Review of a minibinder against a Pseudomonadota thioesterase domain-containing protein

The starting design is a 77-residue minibinder that rests two helices against a thioesterase domain-containing protein from Pseudomonadota.

Target sequence, possibly a single domain of the protein: MNGVNALSEQALNDRFIADSVCFGCGPSNSQGLQLKVNYDPNDPKKIIGIFLPDPSLIGFPGITHGGIVFTALDCIACWSGMMLTKGPKALWLLRSAQVTYHRPAREGEPLYLSATIPNLAEAGRIQTVHNDARNESGDLLVNGQYKIVPLSPKKFMSVLGVKKLPEGWASWVDSTE

Starting binder: MAEDTREEKLAKFLHSLNMLAQVFDIAFKRAGSKMERELKQNGGANAKKILEKYRKRFAKLLKQLKKDVKAAYEKYQ

Predicted complex (target, then binder):
């Protein structure tokens, strides 16, 4: 039984949307958060992520702005929709979110994210993602419930009023995985 | 629920190392690019001050990386 070498495993966003310029998870946005997303290596029903906030993203001195954490949680929620649901490939939009801030995210510390869909709905339905952000010590910083809506590529373009899929996202739609 | 096996713990630790390497590589490269820009714009008489500023920044990144690696080791041993 040969698996992928854990030290060389490519993040899901690097695999599937390498050309994306998404502010949160786009590998091709050098000004973005550069969130890296994977399955939990021992739980295929859990998506995990990590990023190190740039020092420019502070709110109060020494504190990463809470909106940055919200943004990262939004991206990992949509990744859980893409990777944990069955059916035709979809693009996911945030419908609503509830978040609770328990502790501040300290400047200079990586944020460790996780997301699950404990009550997985049928493909094509709104999903409720349960996610959280923790520091390296495992302290809970923020937890959330993000409701995400799947759209076919055609419906996505129609809703957004665009004539083609955003850069990188066509590669996801056309992928065989 | 059974506890992770030794092999599963090692896989989780190595996965954490891989992810930390990627996000810190991004941070080092960003700091390096900012340093290069500042030296081009304000070098000459200010070069020593700019280099010392970024030496401290790189040291802070290394210290944080050590902290995160230690946390991963303790979590998965």
């Amino acid at each position: 039984m040969n698996g992928v070498n854990a030290l060389s495993e490519q993040a899901l966003n690097d695999r599937f949307i390498a050309d994306s310029v998404c502010f949160g998870c786009g590998p091709s946005n050098s000004q973005g958060l550069q969130l890296k997303v994977n399955y939990d290596p021992n739980d295929p029903k859990k998506i995990i992520g990590i990023f190190l906030p740039d020092p420019s993203l502070i709110g109060f001195p020494g504190i990463t702005h809470g909106g940055i954490v919200f943004t990262a949680l939004d991206c990992i929620a949509c990744w859980s929709g893409m990777m944990l649901t069955k059916g035709p490939k979809a693009l996911w939009l945030l419908r609503s979110a509830q978040v609770t801030y328990h502790r501040p995210a300290r400047e200079g510390e990586p944020l460790y994210l996780s997301a699950t869909i404990p009550n997985l709905a049928e493909a094509g339905r709104i999903q409720t993602v349960h996610n959280d952000a923790r520091n390296e010590s495992g302290d809970l910083l923020v937890n959330g419930q993000y409701k995400i809506v799947p759209l076919s590529p055609k419906k996505f373009m129609s809703v957004l009023g665009v004539k083609k899929l955003p850069e990188g996202w066509a590669s996801w739609v056309d992928s065989t995985e | 629920m059974a506890e992770d096996t030794r092999e599963e713990k090692l896989a989780k630790f190595l996965h954490s190392l891989n992810m930390l390497a990627q996000v810190f590589d991004i941070a080092f490269k960003r700091a390096g690019s900012k340093m290069e820009r500042e030296l081009k714009q304000n070098g000459g008489a200010n070069a020593k001050k700019i280099l010392e500023k970024y030496r401290k920044r790189f040291a802070k990144l290394l210290k944080q990386l050590k902290k995160d690696v230690k946390a991963a080791y303790e979590k998965y041993q």

Helix 1 runs from the target's N-terminal region, across strand residues I48 and I50, to the loops carrying S30 and D54. Helix 2 lies against target P55, P110 and the acidic E109 and E136. Every structure and binding verdict here comes from computation, not from experiment. Each round modifies the incumbent, the best design so far.

1. The first round evaluates Q22→F, I26→M and L61→F, and this binder is predicted to bind far more weakly than the incumbent. Originally, binder I26 rests on target Q34, while Q22 skims a largely charged patch and L61 grazes target L52. The variant has no reliable pose. A phenyl ring may suit that patch poorly, but the changes cannot be judged separately.

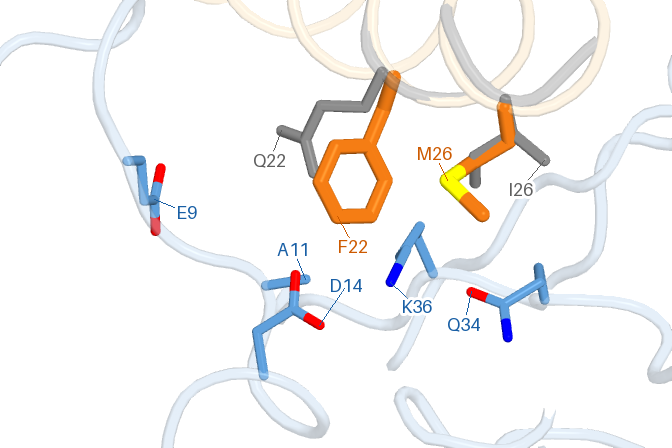
Q22→F and I26→M are overlaid on the earlier pose near target D14, Q34 and K36, with old side chains gray, new ones orange and target residues blue. Only one of the repeated predictions is pictured each time, with dashes for its possible hydrogen bonds; the text goes by what most predictions agree on, which may be fewer bonds.

2. Against the target, K12→L with H15→F makes for a far better predicted binder. Binder L12 keeps the lysine's contact with target N42 and adds P41. F15 retains the histidine's packing against target N38, P41 and I48 and also reaches M1 and E9. Nonpolar side chains plausibly cover the proline and isoleucine better, although neither change is tested alone. Both carry forward.

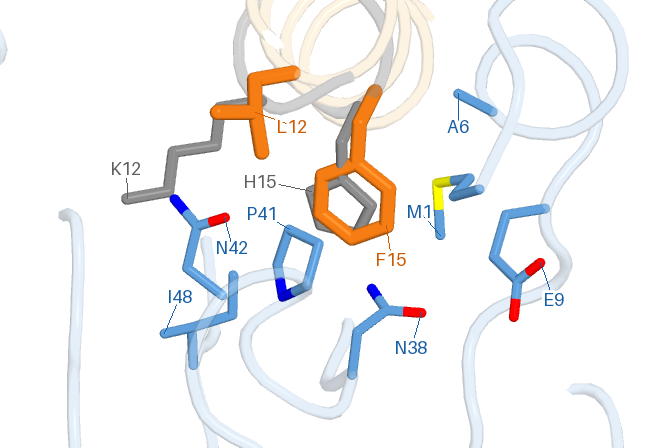
H15→F and K12→L are shown with target M1, E9, N38, P41, N42 and I48.

3. The N18→F, L20→P and I26→A variant is expected to leave the binder far less able to bind. In the incumbent, N18 hydrogen bonds to the backbone of target E9, I26 meets target Q34, and L20 hardly reaches the target. The variant cannot be placed with confidence. Phenylalanine cannot supply that bond, alanine offers less packing surface, and proline may distort helix 1.

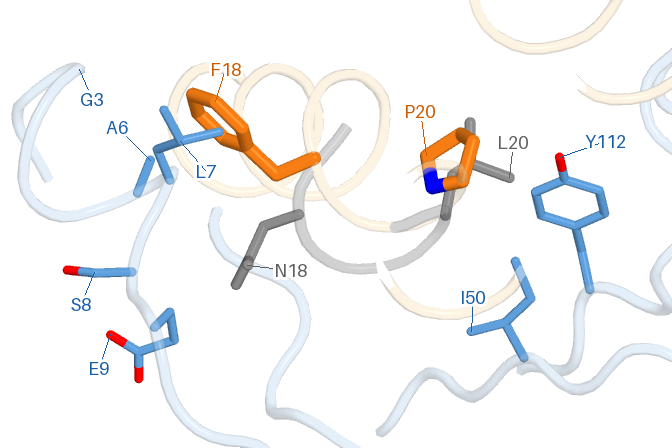
N18→F and L20→P are overlaid on the earlier pose beside target L7, E9, I50 and Y112.

4. Once V23→K, I26→V and D68→E are introduced, the modelled interaction weakens sharply. Beforehand, binder V23 sits against target I50 and F51, I26 against Q34, and D68 near the like-charged E136. No dependable pose emerges afterward. Burying lysine in a hydrophobic patch is one likely cost, and glutamate would preserve the possible repulsion.

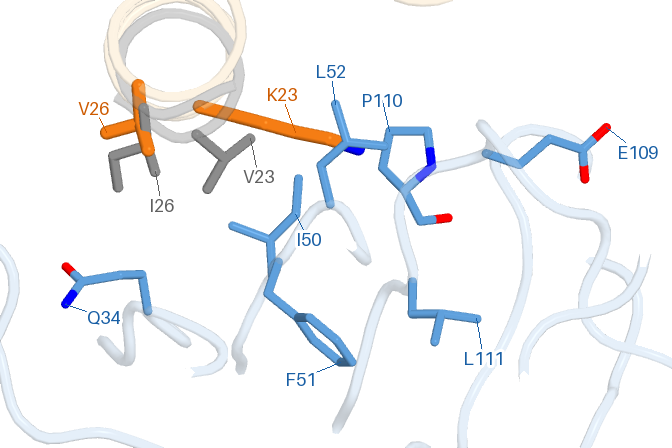
V23→K and I26→V are overlaid on the earlier pose near target Q34, I50, F51 and L52.

5. Evaluated together, L17→M, Q22→Y and R30→F give a binder predicted to bind far more weakly than the incumbent. Binder L17 and Q22 make only glancing contact beforehand, whereas R30 hydrogen bonds to the backbone of target S30 and G32. The variant's placement is uncertain, but phenylalanine's inability to make those bonds could contribute.

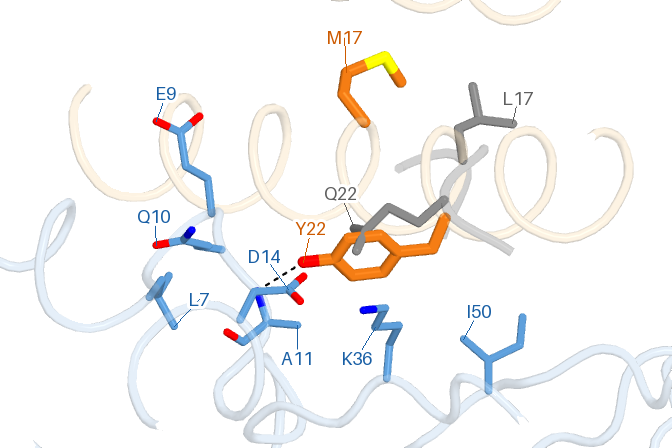
Q22→Y and L17→M appear with target L7, E9, D14 and K36.

6. The combination of L14→M, M19→D and L20→Y makes for a far worse predicted binder. The incumbent's L14 lies against target G3 and L7, and its M19 covers target I48 and I50, with L20 at the margin. The variant finds no convincing pose. Aspartate would put a charge close to both isoleucines, where shedding water is probably costly.

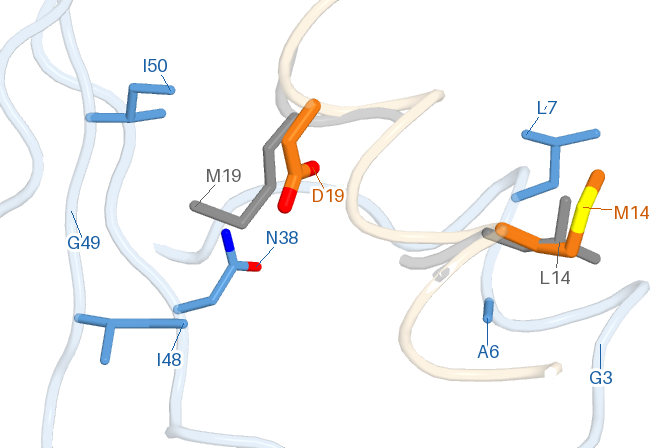
M19→D and L14→M are overlaid on the earlier pose by target G3, L7, I48 and I50.

7. The M19→R, D68→S and A71→V variant is predicted to leave the binder better able to bind. R19 preserves the packing against target I48 and I50 and adds a hydrogen bond to the G49 backbone. Binder S68 gives up the aspartate's contacts with target P110 and Y112, but hydrogen bonds to E136 where like charges had been close. V71, like the alanine, touches target E136. The added backbone bond and relieved repulsion may both help, as may a new bond from binder Q22 to target D14. All three changes carry forward.

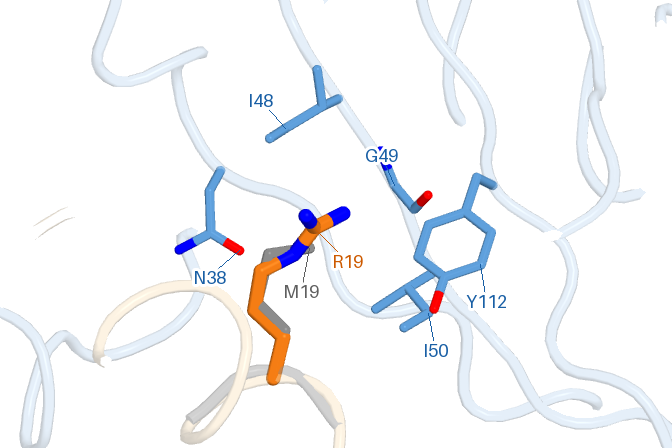
M19→R is shown with target N38, I48, G49, I50 and Y112.

8. With L12→R and K34→F in place, the computed interaction weakens greatly. Binder R12 still meets target N42 but loses P41. F34 forfeits the lysine's salt bridge to target D54 and only brushes that residue. Binder L14 and F15 also lose contacts near the target's N-terminus, so the cost may come from both ends of the helix.

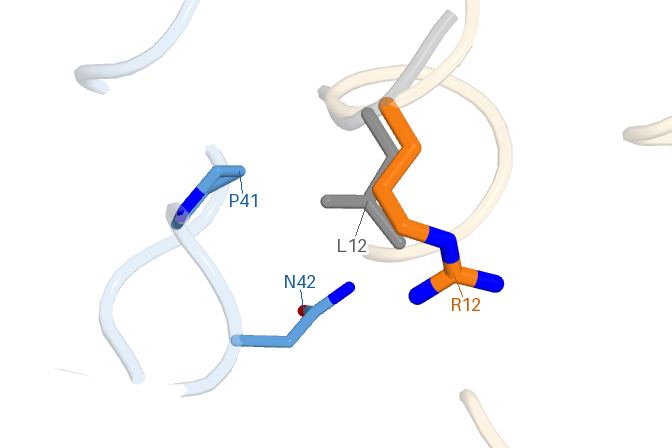
L12→R is shown beside target P41 and N42.

9. This round evaluates R30→K and A59→E, and the binder is predicted to bind more weakly than the incumbent. Binder R30 by now pairs with target D54 as well as bonding to the S30 and G32 backbone; lysine keeps only the G32 bond. Binder position 59 has no lasting target contact either way. Arginine's branched head seems to matter beyond its charge, though an indirect effect of E59 remains possible.

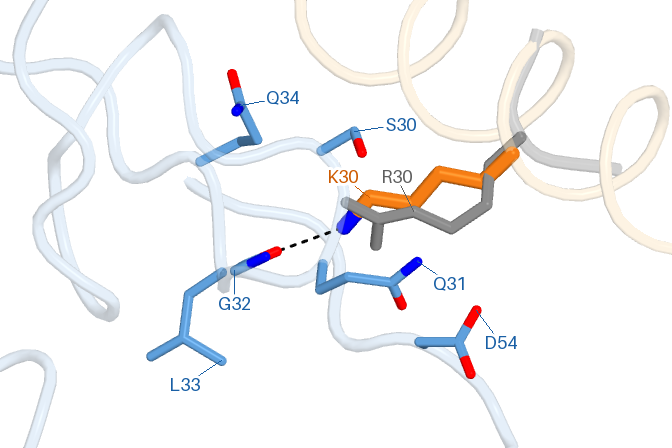
R30→K appears with target S30, G32 and D54.

10. Against the target, R19→F with R30→Y makes for a far worse modelled binder. Binder F19 spreads across target K36 to N38 and I48 to I50 but lacks the hydrogen bond to G49. Y30 bonds to the backbone of target N29, S30 and G32 while losing the D54 salt bridge. Broader contact apparently fails to replace what the arginines provide.

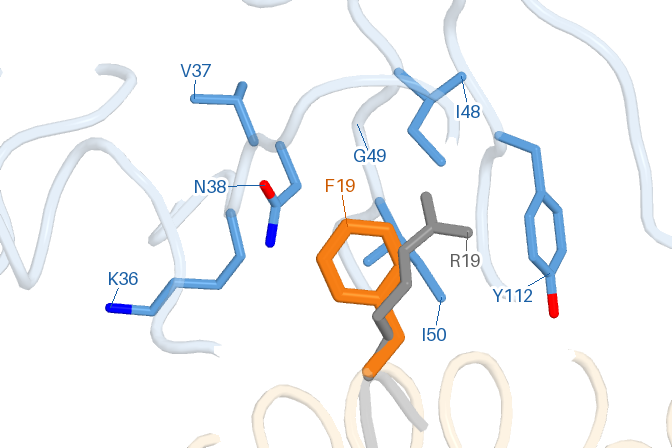
R19→F is shown among target K36, V37, N38, I48, G49 and I50.

11. The L14→I and N18→K variant is expected to leave the binder less able to bind. Both original residues touch target L7, with binder L14 also meeting target G3 and N18 bonding to the target's E9 backbone. Neither replacement holds a stable contact. Binder L12 picks up target L7 but loses N42. Side-chain shape probably matters here, since even leucine's isomer fails to keep its contacts in this pairing.

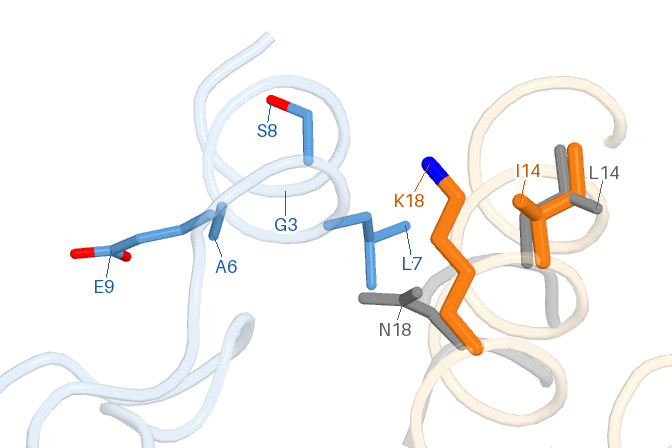
N18→K and L14→I are shown near target G3, L7 and E9.

12. Once A27→I, R30→Q and R57→Y are introduced, the predicted interaction weakens substantially. Binder I27 reaches target L52 and D54, where alanine only grazed L52, and Y57 retains the contact with target P55. Q30 preserves the backbone bonds to target S30 and G32 but not the D54 salt bridge. That suggests the charge matters, although binder L12 and L14 lose packing too.

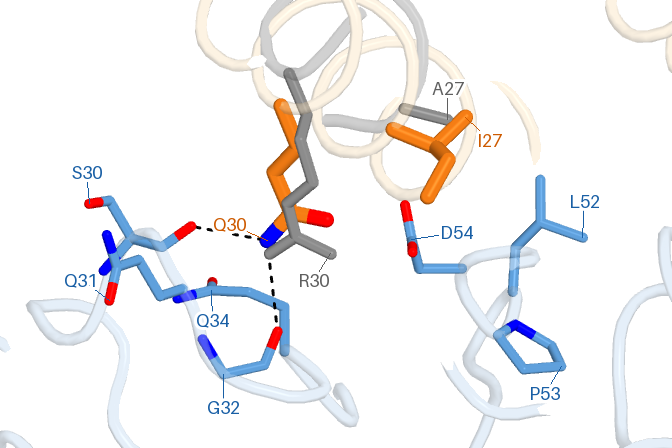
R30→Q and A27→I appear with target S30, G32, L52 and D54.

13. Evaluated as a set, A11→S, F15→Y and R19→E give weaker predicted binding than the incumbent. Binder S11 trades contact with target N2 for a bond to the M1 backbone, and Y15 keeps the ring's packing while bonding to target N38. E19 holds on to target I50 but loses I48 and the G49 bond, and binder Q22 lets go of target D14 and K36. These losses plausibly outweigh the new bonds, leaving tyrosine's own value unresolved.

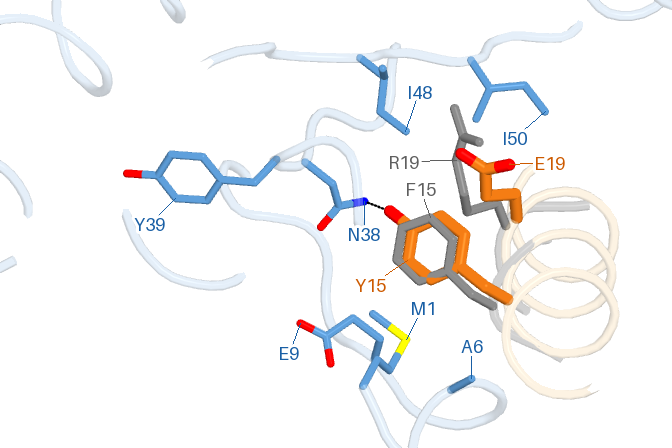
F15→Y and R19→E are shown with target M1, E9, N38, I48 and I50.

14. Combining A11→D, R30→S and K34→G makes for a far worse predicted binder. Binder D11 loses the alanine's contact with target N2, S30 scarcely reaches target D54, and G34 makes no steady contact. The salt bridges to D54 and the nearby backbone bonds disappear, a likely source of the decline. Glycine may also loosen the helix.

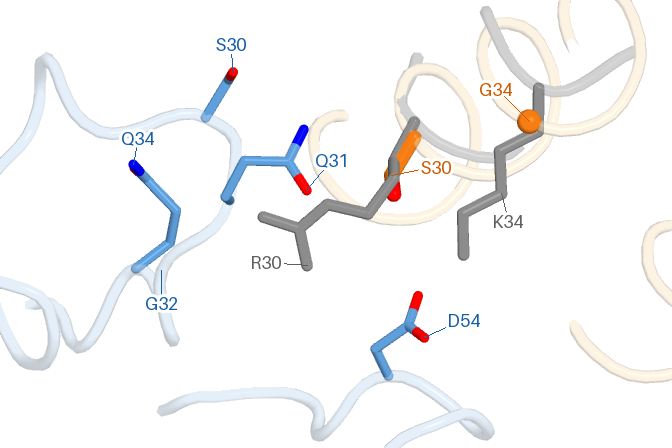
R30→S and K34→G appear beside target S30, G32 and D54.

15. The F15→L, Q22→W and I26→N variant is predicted to leave the binder far less able to bind. Binder L15 keeps target E9 and P41 but loses M1, N38 and I48. W22 gains packing around target K36 at the expense of the D14 hydrogen bond, while binder N26 adds a bond to target Q34. The smaller footprint at position 15 and the lost D14 bond are both plausible causes.

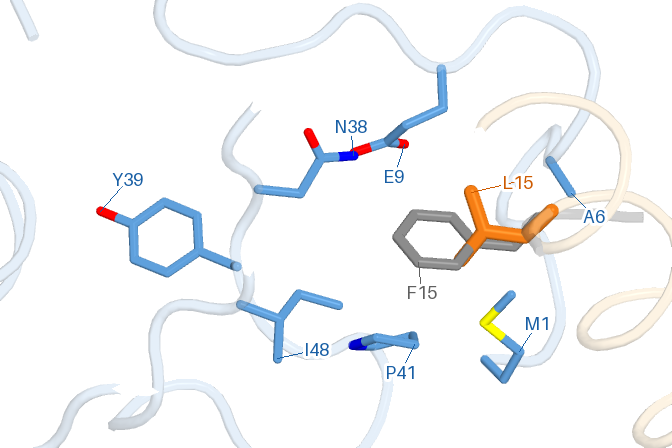
F15→L is shown with target M1, E9, N38, P41 and I48.

The best design overall comes from round 7. It carries K12→L, H15→F, M19→R, D68→S and A71→V, has a confidently modelled interface, and is predicted to bind far better than the start.

Final binder: MAEDTREEKLALFLFSLNRLAQVFDIAFKRAGSKMERELKQNGGANAKKILEKYRKRFAKLLKQLKKSVKVAYEKYQ

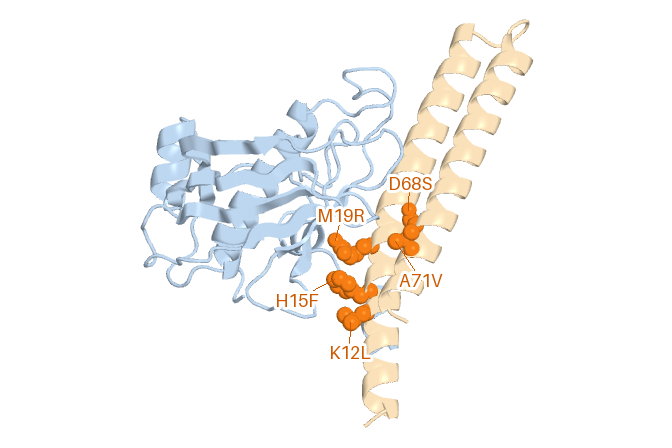
The whole final complex shows the target in pale blue, the binder in pale orange and the side chains that differ from the start as orange spheres.

The predictions favor a helix 1 that combines nonpolar packing with well-placed polar groups, though every round changes several residues and individual preferences remain inferences. Binder position 12 suits leucine against target P41, and position 15 an aromatic ring spanning target N38, P41 and I48. Binder L14 and N18 hold the target's N-terminal region, while V23 and F24 cover the hydrophobic surface around target I50 and L52. Position 19 does best with arginine, which both packs and bonds to the target backbone, and position 22 with glutamine facing target D14. Binder R30 and K34 supply positive charge at target D54, with R30 also bonding to the neighboring loop. On helix 2, the favored arrangement sets K67 and a small, neutral S68 against the target's acidic E109 and E136 patch.

The predictions disfavor variants with an acid at binder position 19, lysine at 23, an aromatic at 22, proline or glycine in helix 1, or any tested replacement of R30 or K34. They also give little reason to trade an existing hydrogen bond or salt bridge for extra bulk.